The binder covers a broad surface on an ACT domain-containing protein from Clostridia: the exposed edges and face of a small β-sheet, the helices on either side, and an adjoining loop.

Target sequence: MLVKQISVFLENKSGHLAEATKTLGDNQIDIRSLYIAETTDYGILRMIVDKPDEAQAALAENGFTVSETDVIAIAVPDQPGTLDGALEVLSNGNISIEYLYAYVGRHSSDAIVIIRVETPQQALEKLEQSGIRVLSAKEVYGI

Starting minibinder, 63 residues: SKEIRRKLYELAREADKDPNFDGWIPGVHFDKDGNYTIKVFGIKIDEKEKTISLKLMKEYRSN

This is the structural model for those sequences.
Amino acid sequence: MLVKQISVFLENKSGHLAEATKTLGDNQIDIRSLYIAETTDYGILRMIVDKPDEAQAALAENGFTVSETDVIAIAVPDQPGTLDGALEVLSNGNISIEYLYAYVGRHSSDAIVIIRVETPQQALEKLEQSGIRVLSAKEVYGI
Amino acid sequence: SKEIRRKLYELAREADKDPNFDGWIPGVHFDKDGNYTIKVFGIKIDEKEKTISLKLMKEYRSN
């Protein structure tokens, strides 16, 4: 039930984000969600893409430093500001969250929330027991 | 936790009202001391150039 997140190191130059996304677009790789961490203009670009292995290869060939992280993806039925359900479930279960971010799917009213936790197996149990829909990797990539 | 959820929801709703962006992305980062930062990015998509631009629209730090 874990999803591959691609992380790309970006230096403090505005053109690096555009270069990374253009590399993916030129290779027909769709971005499902993204988020930027760190200070200044850029830092670490975190992405969920439809073809994570191809994305990692294409970005590496173009000189980017790339890593892969396992994350959990959930579907929530309400669009803006609807991260609260997942936060409550995980907090009540004493699950340490490192970060989370959301993006709305193109043709769906459900938001996709990406969550990085210290204890992914315990988090999966808590989310599923609470009736929160956890997305499989195939569902996230095919959305 | 309850305060984080309320603040995140408020910032996301405020960001959603801005018509200058193609979409928006809220996120929360937690540090090891229990502090947190909420950021909401606006997205602009340039399909001709196959690029995405992000602009920080809202930020809240718990301190």
């Amino acid at each position: 039930m874990l999803v591959k997140q691609i992380s790309v190191f970006l230096e403090n130059k505005s053109g690096h984000l555009a270069e990374a996304t253009k590399t993916l677009g030129d290779n027909q790789i769709d971005i499902r969600s993204l988020y930027i961490a760190e200070t200044t203009d850029y830092g670490i670009l975190r992405m969920i893409v439809d073809k994570p292995d191809e994305a990692q290869a294409a970005l590496a060939e173009n000189g980017f430093t790339v890593s892969e992280t396992d994350v959990i993806a959930i579907a929530v039925p309400d669009q803006p500001g609807t991260l609260d359900g997942a936060l409550e479930v995980l907090s009540n279960g004493n699950i340490s969250i490192e970060y989370l971010y959301a993006y709305v799917g193109r043709h769906s009213s459900d938001a996709i929330v990406i969550i990085r936790v210290e204890t992914p197996q315990q988090a999966l149990e808590k989310l599923e027991q609470s009736g929160i829909r956890v997305l499989s990797a195939k569902e996230v990539y095919g959305i | 936790s309850k305060e984080i959820r309320r603040k995140l929801y408020e910032l996301a709703r405020e960001a959603d009202k801005d018509p200058n962006f193609d979409g928006w992305i809220p996120g929360v980062h937690f540090d090891k001391d229990g502090n947190y930062t909420i950021k909401v990015f606006g997205i602009k998509i340039d399909e001709k150039e196959k690029t995405i631009s992000l602009k920080l629209m809202k930020e809240y730090r718990s301190n």

Structures and binding changes alike are computed here, not measured in the lab.

At the start, the binder's first strand pairs with a target strand, with binder P26, V28 and F30 hydrogen-bonded through the backbone to target A102, L100 and E98. The second strand rests on target Y35 and Y103, the third runs along the target helix carrying T21, and the binder's first helix reaches target D84. Each trial is made on the best design so far, the parent, and compared with it.

Trial 1 swaps Y to T at position 9 and V to M at position 28, and the change is predicted to hurt binding. Y9, on the binder's helix, grazes target P80 and G81, while threonine makes no lasting contact. On the first strand, methionine keeps valine's backbone pairing and packing with target L100. The cost could come from the lost ring or the longer side chain at 28, but the two cannot be separated.

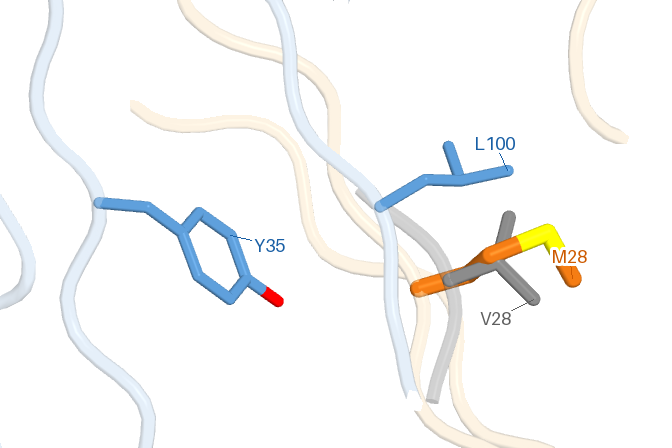
V to M at position 28, with the old side chain in gray, the new one in orange, and target Y35 and L100 in blue. Throughout, dashed lines are the polar contacts of just the one model drawn; the text follows the consensus of the predictions, so the two can differ.

In trial 2, with H to N at position 29 and F to L at position 30, modelled binding appears diminished. In the parent, these first-strand residues lie against target Y99 and I97, respectively. The variant cannot be placed reliably on the target, so its contacts are unknown. Both swaps remove a ring, which may leave this end of the paired strand less well supported.

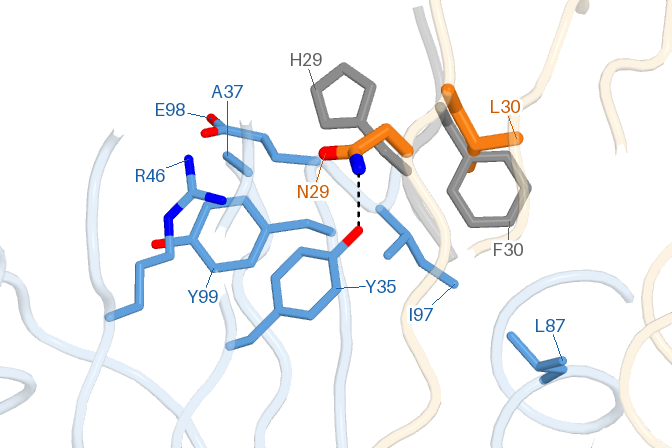
H to N at position 29 and F to L at position 30, with target Y35, A37, R46, L87, I97, E98 and Y99.

The trial 3 mutant carries G to L at position 27 and F to M at position 41; predicted binding is diminished. Binder G27 sits close to target Y35, L100 and Y101, and binder F41 leans on the same Y35 from the second strand. There is no trustworthy model of the new interface. Leucine may be too bulky for the space, or methionine may be a poor substitute for an aromatic contact.

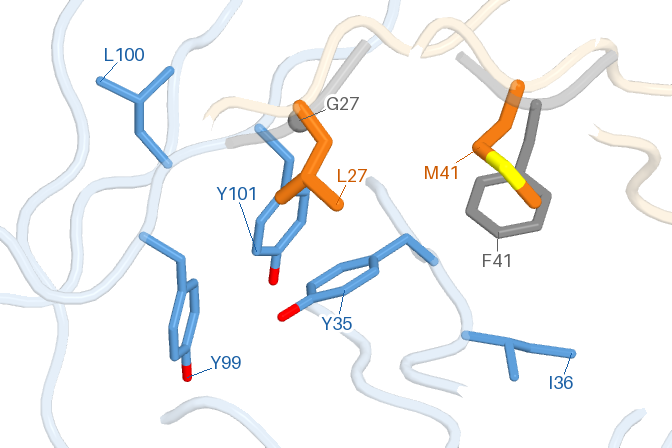
G to L at position 27 and F to M at position 41, with target Y35, I36, Y99, L100 and Y101.

In trial 4, S to A at position 1 plus F to I at position 41 makes computed binding weaker. The parent's S1 has no consistent target partner, so suspicion falls on losing the F41 ring beside target Y35. That remains an inference, since the swaps come together and the variant's position on the target is uncertain.

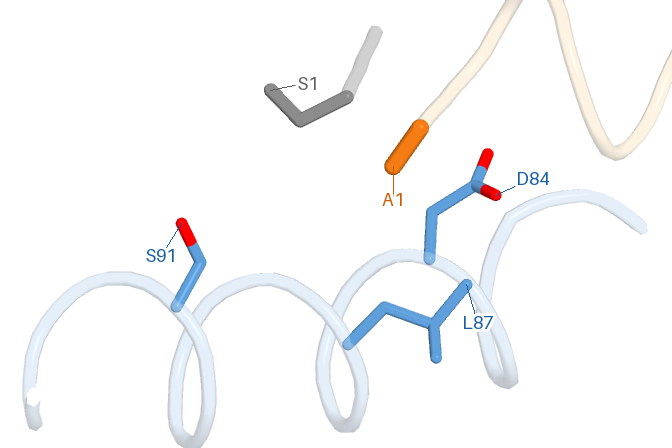
S to A at position 1, with target D84, L87 and S91.

Trial 5 evaluates G to A at position 27 with H to E at position 29, and the prediction is favorable. Alanine's methyl group settles against target Y35 and Y101, which glycine only brushes. Glutamate gives up histidine's packing on target Y99 for light contact with Y35, A37, E98 and Y99, and binder K2 gains a backbone hydrogen bond to target D84. Filling a small gap beside the tyrosines is a plausible benefit, though this trial alone cannot assign credit. Both swaps go into the parent.

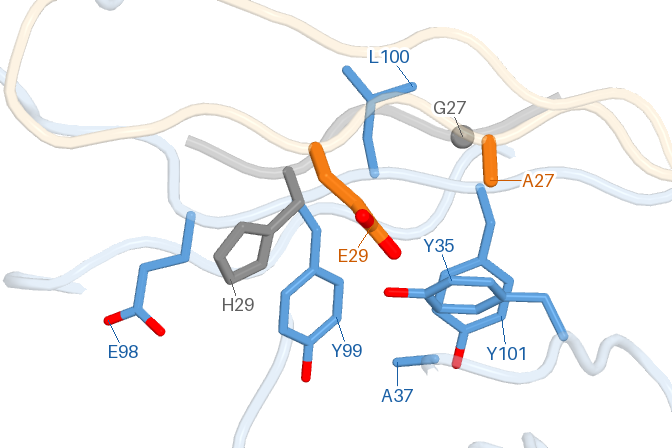
G to A at position 27 and H to E at position 29, with target Y35, A37, E98, Y99, L100 and Y101.

Once E to D at position 29 is in the sequence, in trial 6, affinity is expected to be about unchanged. Where glutamate makes only glancing contacts, the shorter aspartate forms a hydrogen bond to target Y35 and a salt bridge with target R46. Elsewhere, binder K2 loses its bond to target D84 and binder K50 its packing against target D26, which may offset the gain. The parent keeps E29.

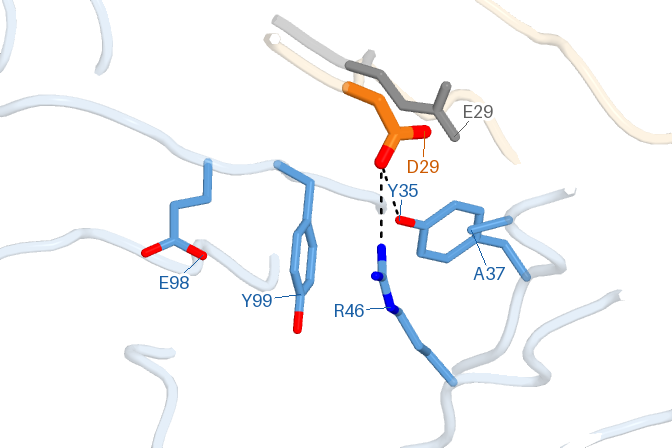
E to D at position 29, with target Y35, A37, R46, E98 and Y99.

Trial 7 swaps D to Q at position 16, which is predicted to help binding. On the binder's helix, aspartate holds target R106 through a salt bridge and a backbone hydrogen bond, whereas glutamine merely skims target V104. But R106 finds other partners, bonding to the backbone of binder P19 and lying against binder W24. Removing the charge may let the arginine settle more favorably, even though binder K2 loses its bond to target D84 and binder I52 its packing on target L34. Q16 is carried forward.

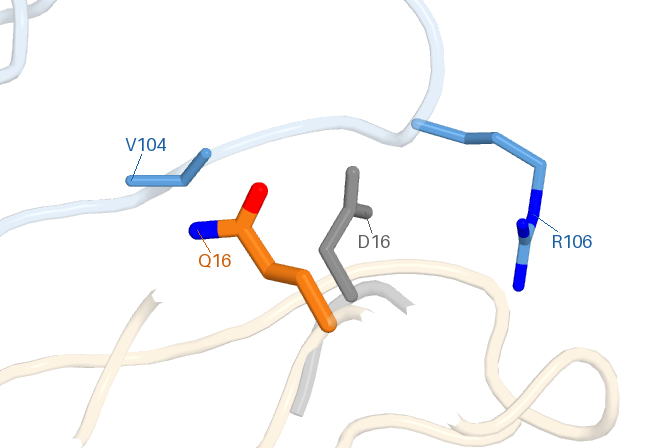
D to Q at position 16, with target V104 and R106.

In the presence of E to D at position 49, trial 8, modelled binding appears essentially unaffected. Either acid on this binder loop makes only slight contact with target K22, so shortening the side chain probably has little to disturb. The parent stays.

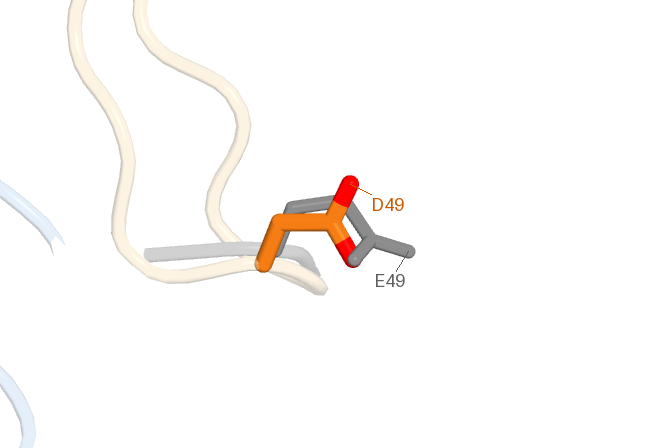
E to D at position 49, with no target residue near enough to draw.

The trial 9 mutant has K to M at position 2; predicted binding is preserved. In this comparison, neither lysine nor methionine at the start of the helix holds a stable contact with the target. The hydrophobic replacement apparently finds nothing to bury itself against, and it is not kept.

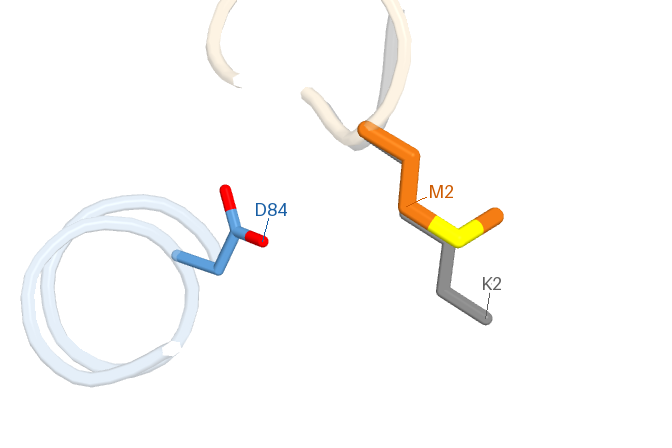
K to M at position 2, with target D84.

In trial 10, P to D at position 19 makes little difference to computed binding. This loop residue bonds to target R106 through its backbone, which aspartate does too, and the new charge yields no salt bridge. Binder D18 loses its backbone bond to R106, while binder S1 gains contact with target L87. The parent retains proline.

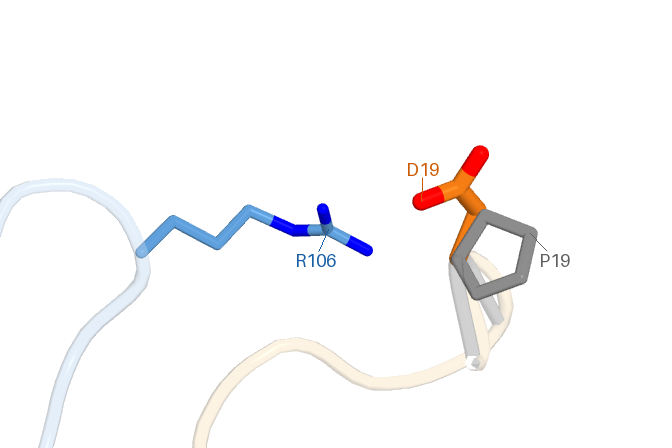
P to D at position 19, with target R106.

Trial 11 tests A to G at position 27, and the computed verdict is unfavorable. Without the methyl group, packing against target Y35 and Y101 fades to a light touch, and new contact between binder E29 and target Y99 does not make up for it. This isolates one swap from trial 5 and shows that alanine contributes in its own right, probably by filling space and perhaps by stiffening the strand. A27 stays.

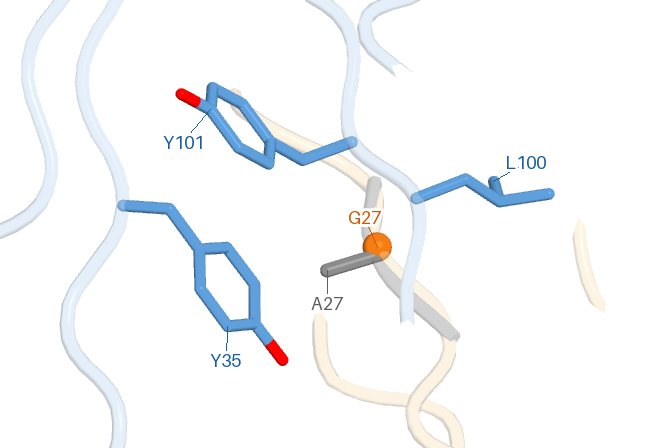
A to G at position 27, with target Y35, L100 and Y101.

With R to A at position 5 in place, in trial 12, affinity is predicted to be higher. Arginine on the binder's helix forms a salt bridge with target D84, while alanine nestles against both L83 and D84. Binder S1 and the backbone of K2 now hydrogen-bond to D84, and S1 also meets target L87, although binder D18 loses its bond to target R106. The small side chain seems to let the helix sit more snugly. This variant becomes the parent.

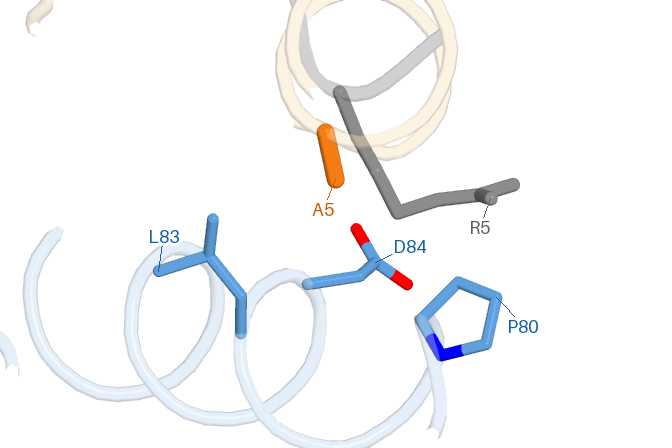
R to A at position 5, with target P80, L83 and D84.

Trial 13 combines F to G at position 30 with I to A at position 52, a change predicted to hurt binding severely. Both positions keep their backbone hydrogen bonds, but the side-chain packing against target I97 and T21, respectively, disappears. The bonds from binder S1 to target D84 and binder K50 to target K22 go too, while binder T51 picks up contact with K22. Backbone bonding apparently needs hydrophobic support, though each swap's share of the damage is unknown.

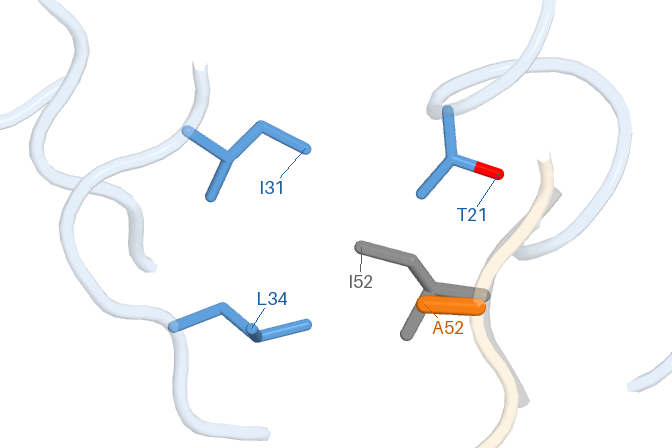
I to A at position 52, with target T21, I31 and L34.

In trial 14, with I to V at position 25 and E to D at position 49, modelled binding appears much the same. Isoleucine on the first strand reaches target L34, A102 and Y103, while valine retains just L34. Position 49 still only brushes target K22, which gains contact with binder T51. The lost packing seems dispensable, and neither swap is adopted.

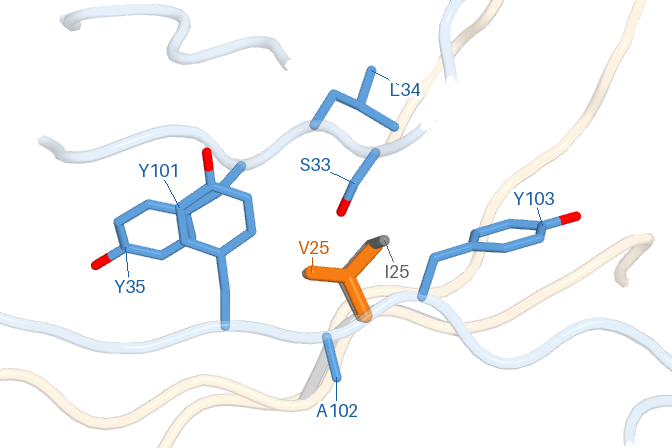
I to V at position 25, with target S33, L34, Y35, Y101, A102 and Y103.

The trial 15 mutant is P to A at position 26; computed binding is preserved. Proline's ring contacts with target A102 and V104 vanish, as does the packing of binder I25 on A102. Alanine maintains the backbone pairing with A102, which may be this position's main job. The parent is unchanged.

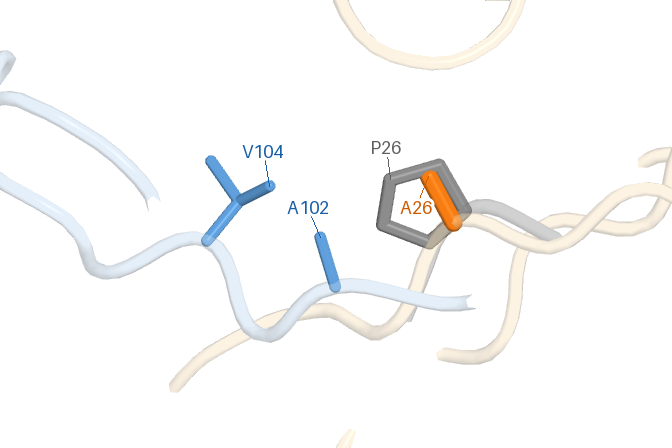
P to A at position 26, with target A102 and V104.

In trial 16, W to F at position 24 leaves predicted binding about level. The smaller first-strand residue still pairs with the backbone of target V104 and lies against R106, but no longer covers G105. Nearby bonds reshuffle: binder Q16 gains them to G105 and R106, and binder D18 replaces P19 as a partner for R106. Either aromatic ring seems adequate, and W24 remains.

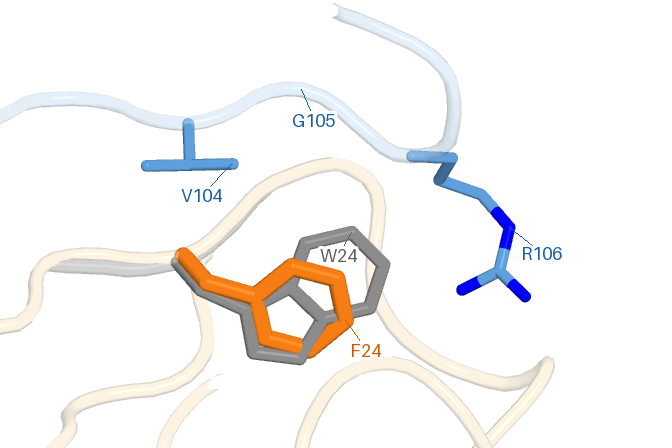
W to F at position 24, with target V104, G105 and R106.

Trial 17 evaluates I to V at position 25 alone, and the prediction is neutral. Valine again keeps target L34 while letting go of A102 and Y103. This suggests that the loop swap in trial 14 is not masking a penalty. The parent keeps isoleucine.

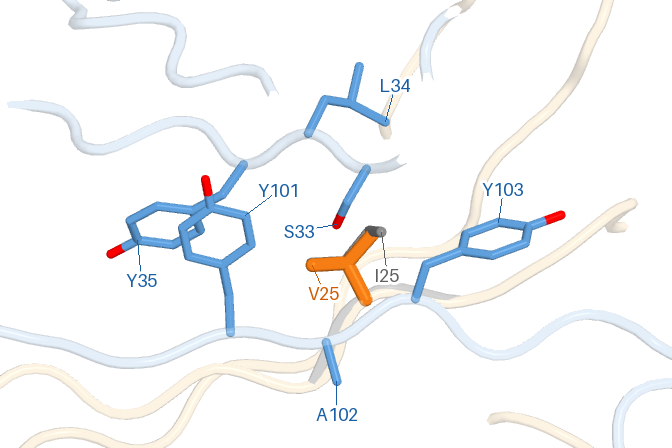
I to V at position 25, shown among target S33, L34, Y35, Y101, A102 and Y103.

Once D to A at position 22 is introduced, in trial 18, expected affinity is roughly unchanged. Aspartate, early in the first strand, is at the fringe of target Y103, G105 and R106, and alanine still grazes Y103 and R106. Binder L54 loses contact with target L17 at no evident cost. The charge appears to add little, and the swap is set aside.

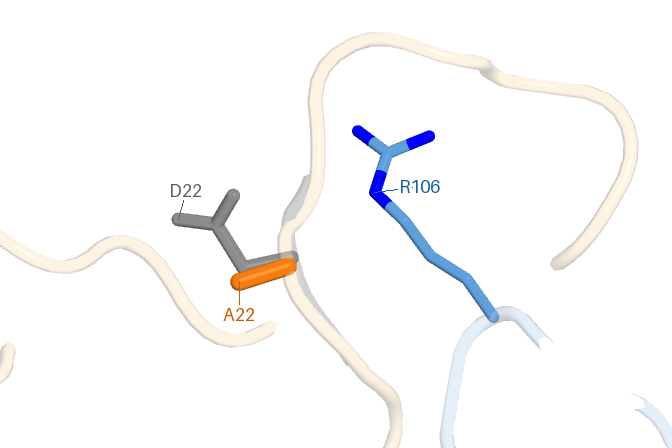
D to A at position 22, with target R106.

Trial 19 swaps I to T at position 25 and I to V at position 43, and the change is neutral for predicted binding. Threonine trades isoleucine's contacts for a hydrogen bond to the backbone of target L34 and packing against Y35 and Y101. On the second strand, valine still meets target Y103. The new polar bond may compensate for lost hydrophobic surface, and the parent stands.

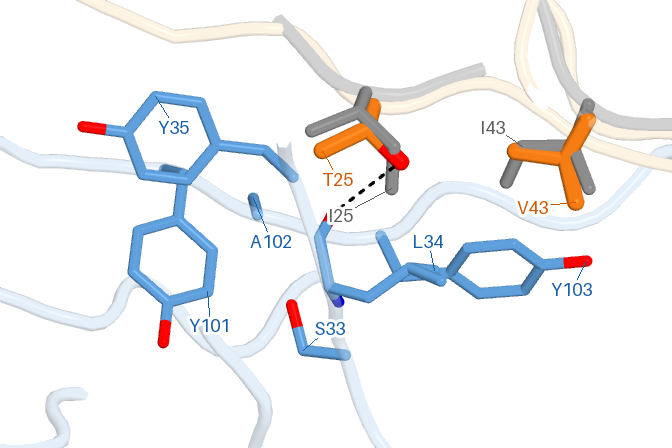
I to T at position 25 and I to V at position 43, with target S33, L34, Y35, Y101, A102 and Y103.

The best design overall comes from trial 12. It carries R to A at position 5, D to Q at position 16, G to A at position 27 and H to E at position 29. It is predicted to bind far better than the start, and its interface is modelled with confidence.

Final sequence: SKEIARKLYELAREAQKDPNFDGWIPAVEFDKDGNYTIKVFGIKIDEKEKTISLKLMKEYRSN

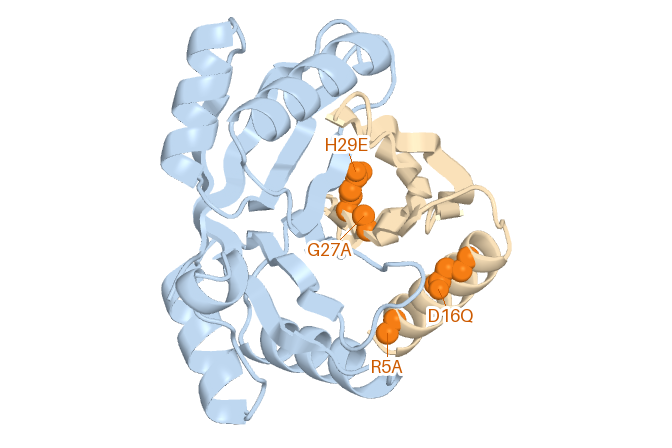
The whole final complex, with the target in pale blue, the binder in pale orange, and side chains that differ from the start as orange spheres.

Against this target, the predictions favor a binder strand whose positions 24, 26, 28 and 30 pair with the backbone of target V104, A102, L100 and E98. They favor alanine over glycine at binder position 27, against target Y35 and Y101, and alanine over arginine at 5, against target L83 and D84. At 16, near target R106, neutral glutamine beats aspartate, so a salt bridge is not automatically worth keeping.

There is latitude elsewhere in the binder: W or F at 24, a β-branched residue at 25, P or A at 26, and either acid at 29 or 49. The predictions argue for keeping large hydrophobic side chains at binder F30, F41 and I52, facing target I97, Y35 and T21. Avoid trimming these, putting leucine at 27, or changing binder Y9 and V28 together, bearing in mind that those warnings all rest on paired swaps.